Fitting a nanobody to UPF0248 protein H5T46_05130

The site on UPF0248 protein H5T46_05130 mixes arginines and histidines with nonpolar side chains, so a binder faces both polar groups, which are costly to strip of water, and oily surface, which is favorable to bury. The binder here is a nanobody. All the structures and binding outcomes that follow come from computation; none has been measured.

Target sequence: MIKSKNPRDIINEIKWRGLSLEDCEIVYLHRGAPGDRKVVRATEVEKIEGGFMLIGGTMIPFHRILEIRFKGETVFERRRA

Starting nanobody: QVQLQESGGGLVQPGGSLRLSCAASGSISGIDDIGWYRQVPGKERELVATIDSDGERVFADSARGRFTISRGNAKNTVYLQMNNLKPEDTAVYYCWSLISRGGMRNTWGQGTQVTVSS

Modelled complex:
């Protein structure tokens, strides 16, 4: 079970525990995409730095992350205000 | 294409205040988030504050309660008001935007130096 509660710590926990990043999906806000969302596998995250993740050459802030799933189970979900 | 221009950096004494400005130009209707990151040499860039197109604000813990972020009346300028500055706030401050139109991309300003020293 993933114990971390925020996106940065969740992704880092998966890495340092030696779990599979292929089993981790990250859903982030992408205005203009279908449903205003994009889903990527954590393997697509090239780098994590200072409150953002690098995907495809673009720095995506962690506050854009709406949900993280690990092995199909939600481990992070952003409450809608 | 969006261009960001920072201003307002400088040298200030501890306990002082400074107001950074970021003027956005170009295709600004595509901006989803705009705000500020900072970088101390030898460390990662870190979030300071952002404001999104819905007006939702996000602050780093180090900024909460001391810094505010706001938009100008014309909505193409974003301000970072920094109060009660500490030596730890010394960094290069970058205006940053996230643009979703045409695919997700960042735009960064050139950076403005803030130095807090007695």
């Amino acid at each position: 079970m993933i114990k971390s509660k925020n996106p940065r710590d969740i992704i880092n926990e998966i890495k340092w525990r030696g779990l599979s990043l292929e089993d981790c999906e990250i859903v982030y806000l992408h205005r203009g995409a279908p449903g205003d969302r994009k889903v990527v596998r954590a393997t697509e995250v090239e780098k994590i730095e200072g409150g953002f993740m690098l995907i495809g050459g673009t720095m995506i802030p962690f506050h854009r992350i709406l949900e993280i799933r690990f092995k199909g189970e939600t481990v992070f979900e952003r409450r809608r205000a | 294409q969006v261009q960001l221009q920072e201003s307002g950096g400088g040298l200030v004494q501890p306990g002082g205040s400074l107001r950074l400005s970021c003027a956005a130009s170009g295709s600004i209707s595509g901006i989803d988030d705009i705000g500020w990151y900072r970088q101390v040499p030898g460390k990662e860039r870190e979030l300071v504050a952002t404001i999104d197109s819905d007006g939702e604000r996000v602050f780093a813990d180090s900024a909460r309660g001391r810094f505010t972020i706001s938009r100008g009346n014309a909505k193409n300028t974003v301000y970072l008001q920094m109060n009660n500055l500490k030596p730890e706030d010394t960094a290069v401050y970058y205006c940053w935007s996230l643009i979703s139109r045409g695919g997700m991309r960042n735009t960064w300003g050139q950076g403005t130096q803030v130095t807090v020293s007695s």

Numbering runs sequentially along each chain, not by an antibody scheme. Every mutation is in the nanobody, and each step is compared with the running best, initially the starting design.

What does D33N+S53I+R105K, one mutation in each CDR, do? Predicted binding is reduced, and the complex cannot be modelled with confidence. D33 hydrogen-bonds to target H63 and forms a salt bridge with target R64, while S53 and R105 only graze the target. Losing the charge at 33 is a plausible cause, though this step does not isolate it.

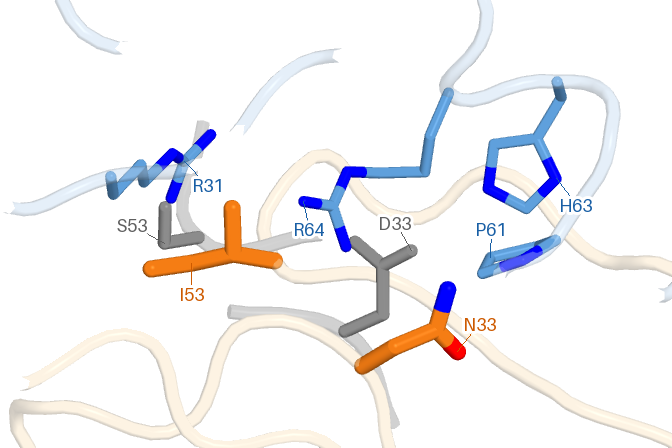
D33N and S53I with target R31, P61, H63 and R64; in close-ups, old side chains are gray, new ones orange and target residues blue. Here and below, any dashes link polar atoms that lie close in one sampled model; the discussion ignores those that don't recur across predictions.

How does R105F, in CDR3, fare? It leaves predicted binding unchanged. Arginine and phenylalanine both just brush target T58, which suggests that this side chain contributes little.

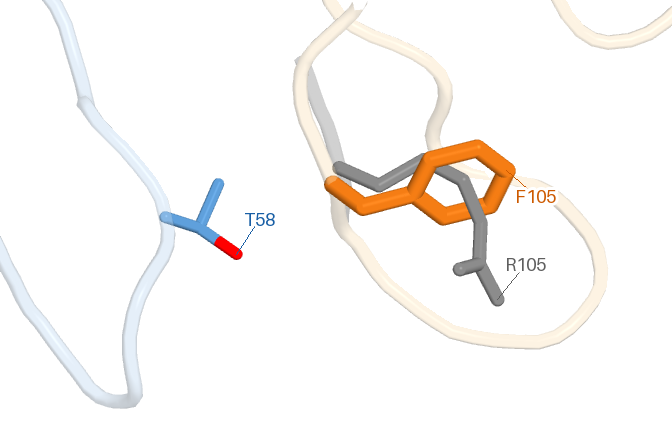
R105F with target T58.

What follows from D32N+S100G+R105Q, in CDR1 and CDR3? The result is reduced predicted binding, with no reliable placement. D32 forms salt bridges with target R31 and R64, which neutral asparagine cannot do. Glycine also removes the S100 side chain beside R31, so the cause may be shared.

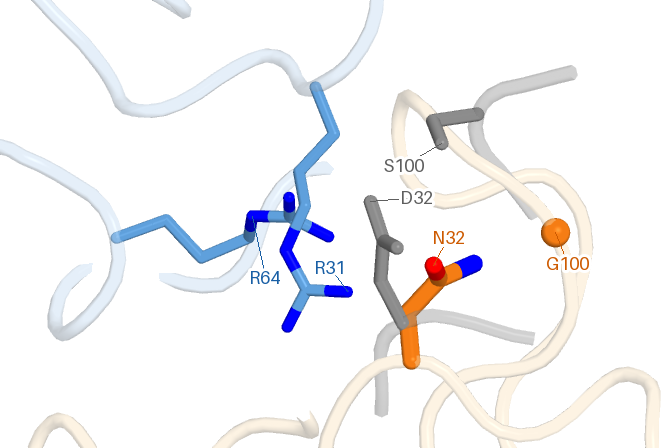
D32N and S100G with target R31 and R64.

What about D32W alone? Predicted binding is reduced, and the binding mode becomes uncertain. A bulky, uncharged ring is probably a poor substitute for a small carboxylate that pairs with two target arginines.

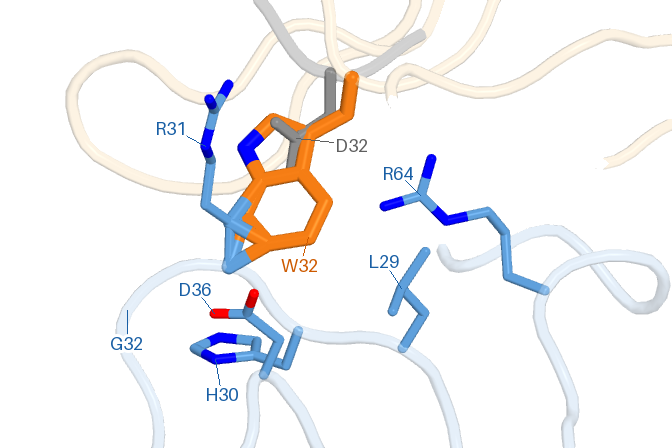
D32W with target L29, H30, R31, G32, D36 and R64.

Where does V58S, in CDR2, lead? Predicted binding is essentially unchanged. Valine rests against target H63, whereas serine hardly reaches it, and nanobody M104 loses contact with target I60. Neither loss seems to cost much.

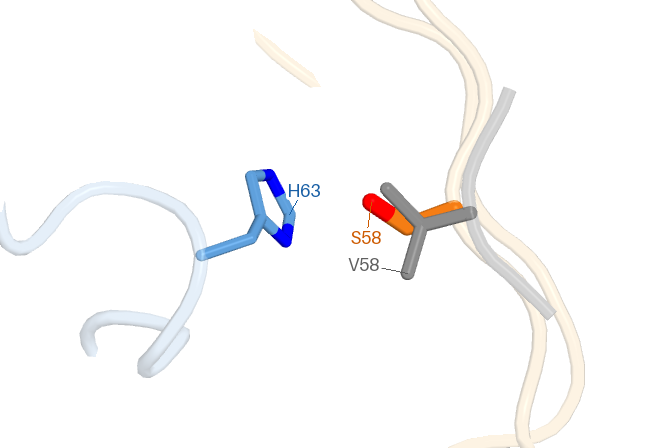
V58S with target H63.

What is the effect of L98F, in CDR3? It reduces predicted binding and leaves the pose in doubt. Leucine lies against target R64, and a larger, rigid ring may crowd this arginine, which also pairs with nanobody D32 and D33.

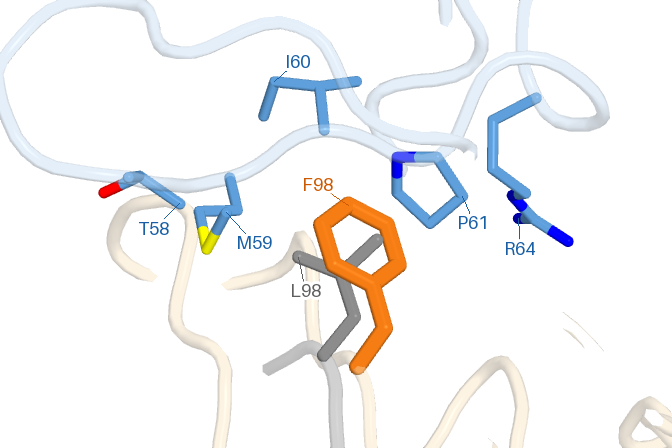
L98F with target T58, M59, I60, P61 and R64.

How does S53I+S100E, in CDR2 and CDR3, compare? Predicted binding stays about level. Isoleucine makes fuller contact with target R31. Glutamate lies against target H30 and R31, hydrogen-bonds to the R31 backbone and adds a salt bridge with R64. The cost of pulling another charge out of water may offset these contacts. The starting design remains the running best.

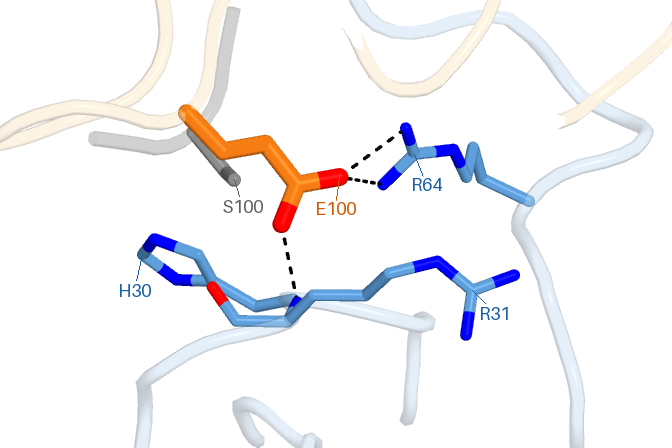
S100E with target H30, R31 and R64.

What happens with D33E, in CDR1? Predicted binding is improved, making this the running best. Glutamate keeps the hydrogen bond to target H63 and the salt bridge with R64, and now also nestles against H63. Its extra methylene probably supplies that contact while preserving the charge.

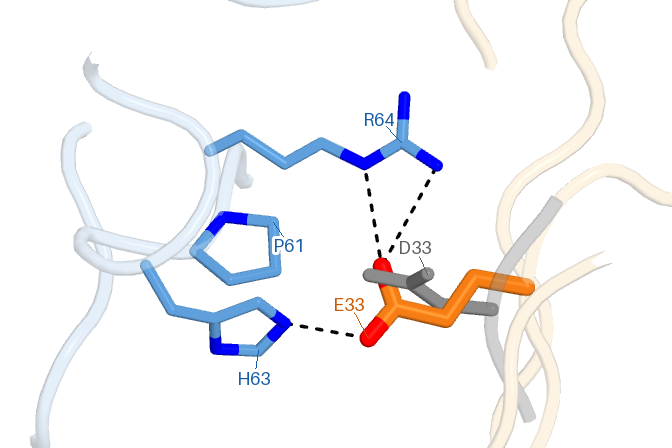
D33E with target P61, H63 and R64.

What comes of D32W+V58Y, in CDR1 and CDR2? Predicted binding is greatly reduced, with no trustworthy pose. Tryptophan again removes the acid that pairs with target R31 and R64. Tyrosine adds bulk where valine meets target H63, but its own effect cannot be separated.

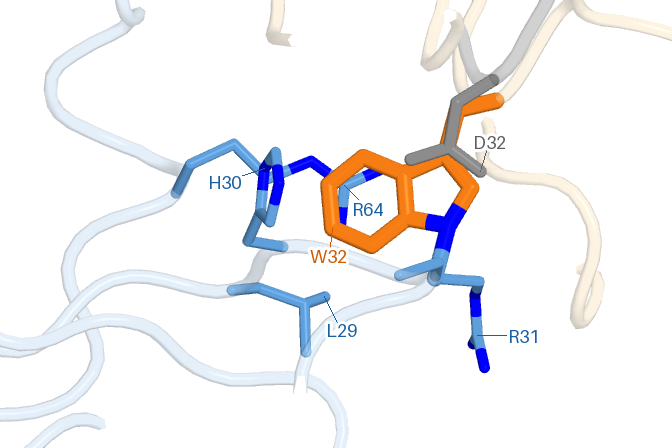
D32W with target L29, H30, R31 and R64.

How does D54Q, in CDR2, turn out? Predicted binding is about the same. Aspartate forms a salt bridge with target R31, and glutamine only skims that residue. This bridge appears dispensable, perhaps because nanobody D32 still pairs with R31.

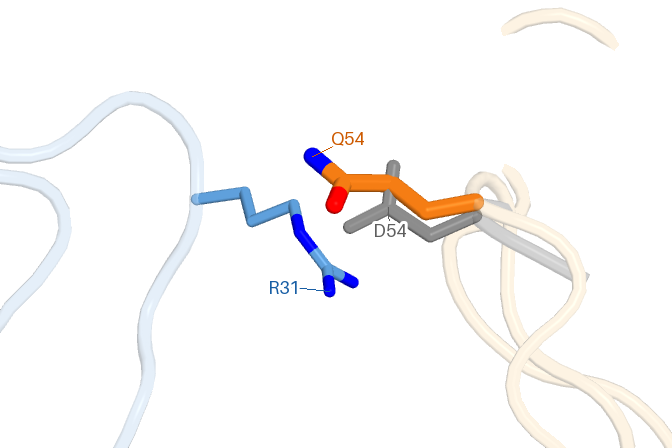
D54Q with target R31.

What does M104Y+R105E+N106E do, all within CDR3? It sharply reduces predicted binding, and no dependable pose emerges. M104 lies among target Y28, H30, I60 and R64, with its backbone hydrogen-bonded to T58. N106 touches target M59 and hydrogen-bonds to its backbone. A rigid tyrosine may fit poorly, and glutamate lacks asparagine's side-chain hydrogen-bond donor, but no single mutation can be blamed.

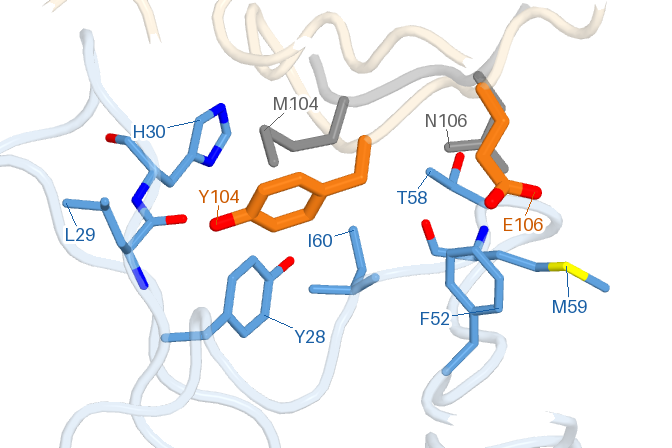
M104Y and N106E, laid onto the earlier design's pose, with target Y28, L29, H30, F52, T58, M59 and I60.

And D32Y+W96L, in CDR1 and CDR3? Predicted binding is heavily reduced, and the placement is unreliable. Tyrosine cannot form the salt bridges with target R31 and R64, and leucine offers less surface than the tryptophan that covers target F52 and P61. Either could matter.

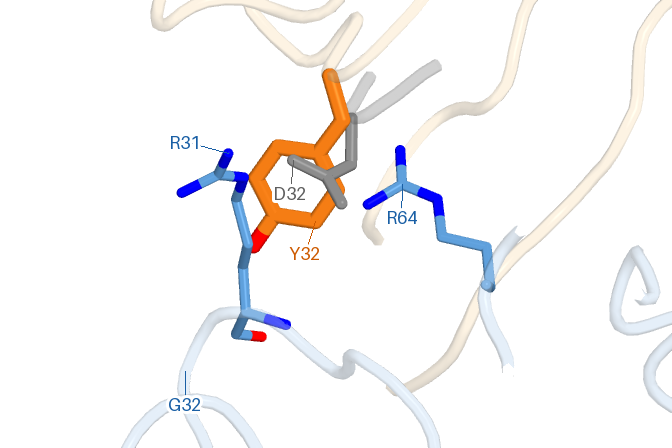
D32Y with target R31, G32 and R64.

How does D32Y do by itself? Predicted binding is greatly reduced here too, again with an uncertain pose, so this mutation suffices for a large loss. Every replacement of D32, whether amide or aromatic, points to a need for negative charge beside target R31 and R64.

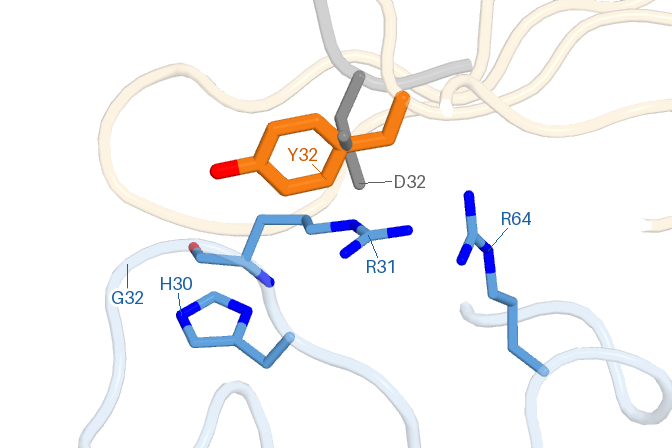
D32Y with target H30, R31, G32 and R64.

What results from E56S+R105Y+N106L, in CDR2 and CDR3? A large reduction in predicted binding follows, without a credible pose. E56 has no consistent target contact in the running best, and position 105 has already accepted an aromatic ring. Suspicion therefore falls on leucine at 106, whose side chain cannot hydrogen-bond to the target M59 backbone, although it is not tested alone.

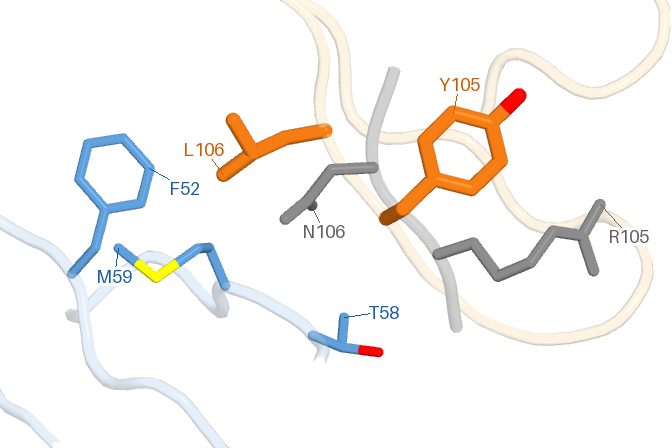
N106L and R105Y with target F52, T58 and M59.

How does the CDR3 pair G103R+M104L perform? It improves predicted binding and joins D33E in the running best. Arginine grazes target H30, as glycine does, and also G56. Leucine gives up contact with target R64 but keeps Y28, H30, I60 and the backbone hydrogen bond to T58. New hydrogen bonds link nanobody S100 to the target R31 backbone, and the nanobody G102 backbone to target H30. The loop may be better seated, through either mutation or both.

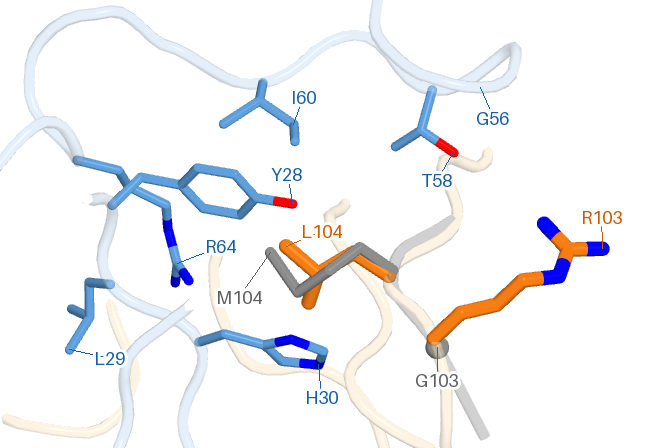
M104L and G103R with target Y28, L29, H30, G56, T58, I60 and R64.

What does D52F+L98S+S100V bring, in CDR2 and CDR3? Predicted binding is greatly improved, and all three enter the running best. Position 52 trades a salt bridge with target R31 for a ring against target L29 and H63. Serine at 98 hydrogen-bonds to target R64, which leucine merely leans on. Valine at 100 contacts target H30 in place of the hydrogen bond to the R31 backbone.

Nearby contacts shift too: nanobody L47 and T50 gain contact with target H63, while V58 loses it and L104 leaves target Y28. Burying nonpolar surface while giving R64 a polar partner may explain the gain, but the credit belongs to the set.

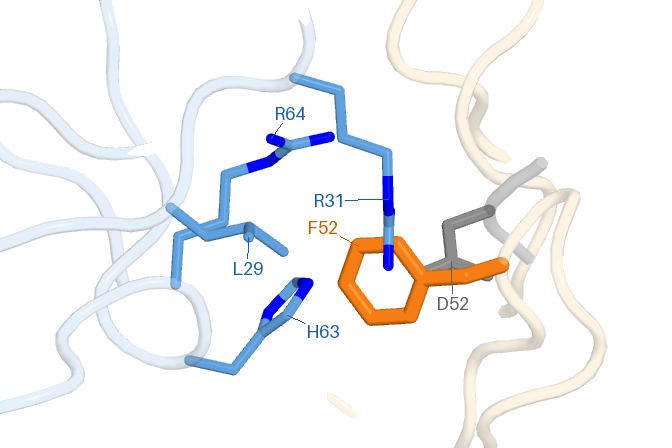
D52F with target L29, R31, H63 and R64.

What is the outcome of W96I, in CDR3? Predicted binding is reduced, so tryptophan stays. Its broad ring spans target F52, P61 and H63, whereas isoleucine reaches only F52. Nanobody S98 also loses its hydrogen bond to target R64, and L104 its packing against T58, suggesting that the ring helps position the loop.

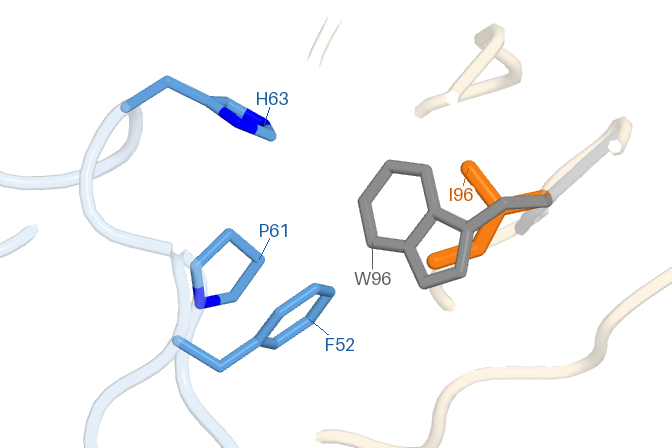
W96I with target F52, P61 and H63.

The best design overall carries D33E+D52F+L98S+S100V+G103R+M104L. Its predicted binding is greatly improved over the start, and its interface is modelled with confidence.

Final nanobody: QVQLQESGGGLVQPGGSLRLSCAASGSISGIDEIGWYRQVPGKERELVATIFSDGERVFADSARGRFTISRGNAKNTVYLQMNNLKPEDTAVYYCWSSIVRGRLRNTWGQGTQVTVSS

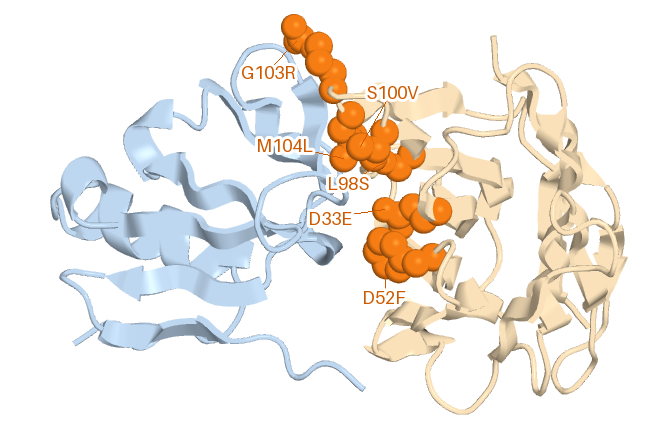
The final complex, with the target pale blue, the nanobody pale orange and side chains that differ from the start as orange spheres.

The predictions favor acids at two nanobody positions: aspartate at 32 for target R31 and R64, and glutamate at 33 for H63 and R64. They favor tryptophan at 96 across target F52, P61 and H63. With support only from combined mutations, they also favor phenylalanine at 52 against target L29 and H63, serine at 98 beside R64, valine at 100 against H30, leucine at 104 against I60 with arginine at 103, and asparagine kept at 106 for the M59 backbone. The unmutated framework adds to the interface, with E44 pairing with target R8, and Y37 and W108 meeting target F52.

Nanobody positions 54, 58 and 105 each tolerate a substitution, and extra salt bridges do not automatically help. The predictions argue against removing the charge at 32, placing a bulky ring at 98, or shrinking the tryptophan at 96.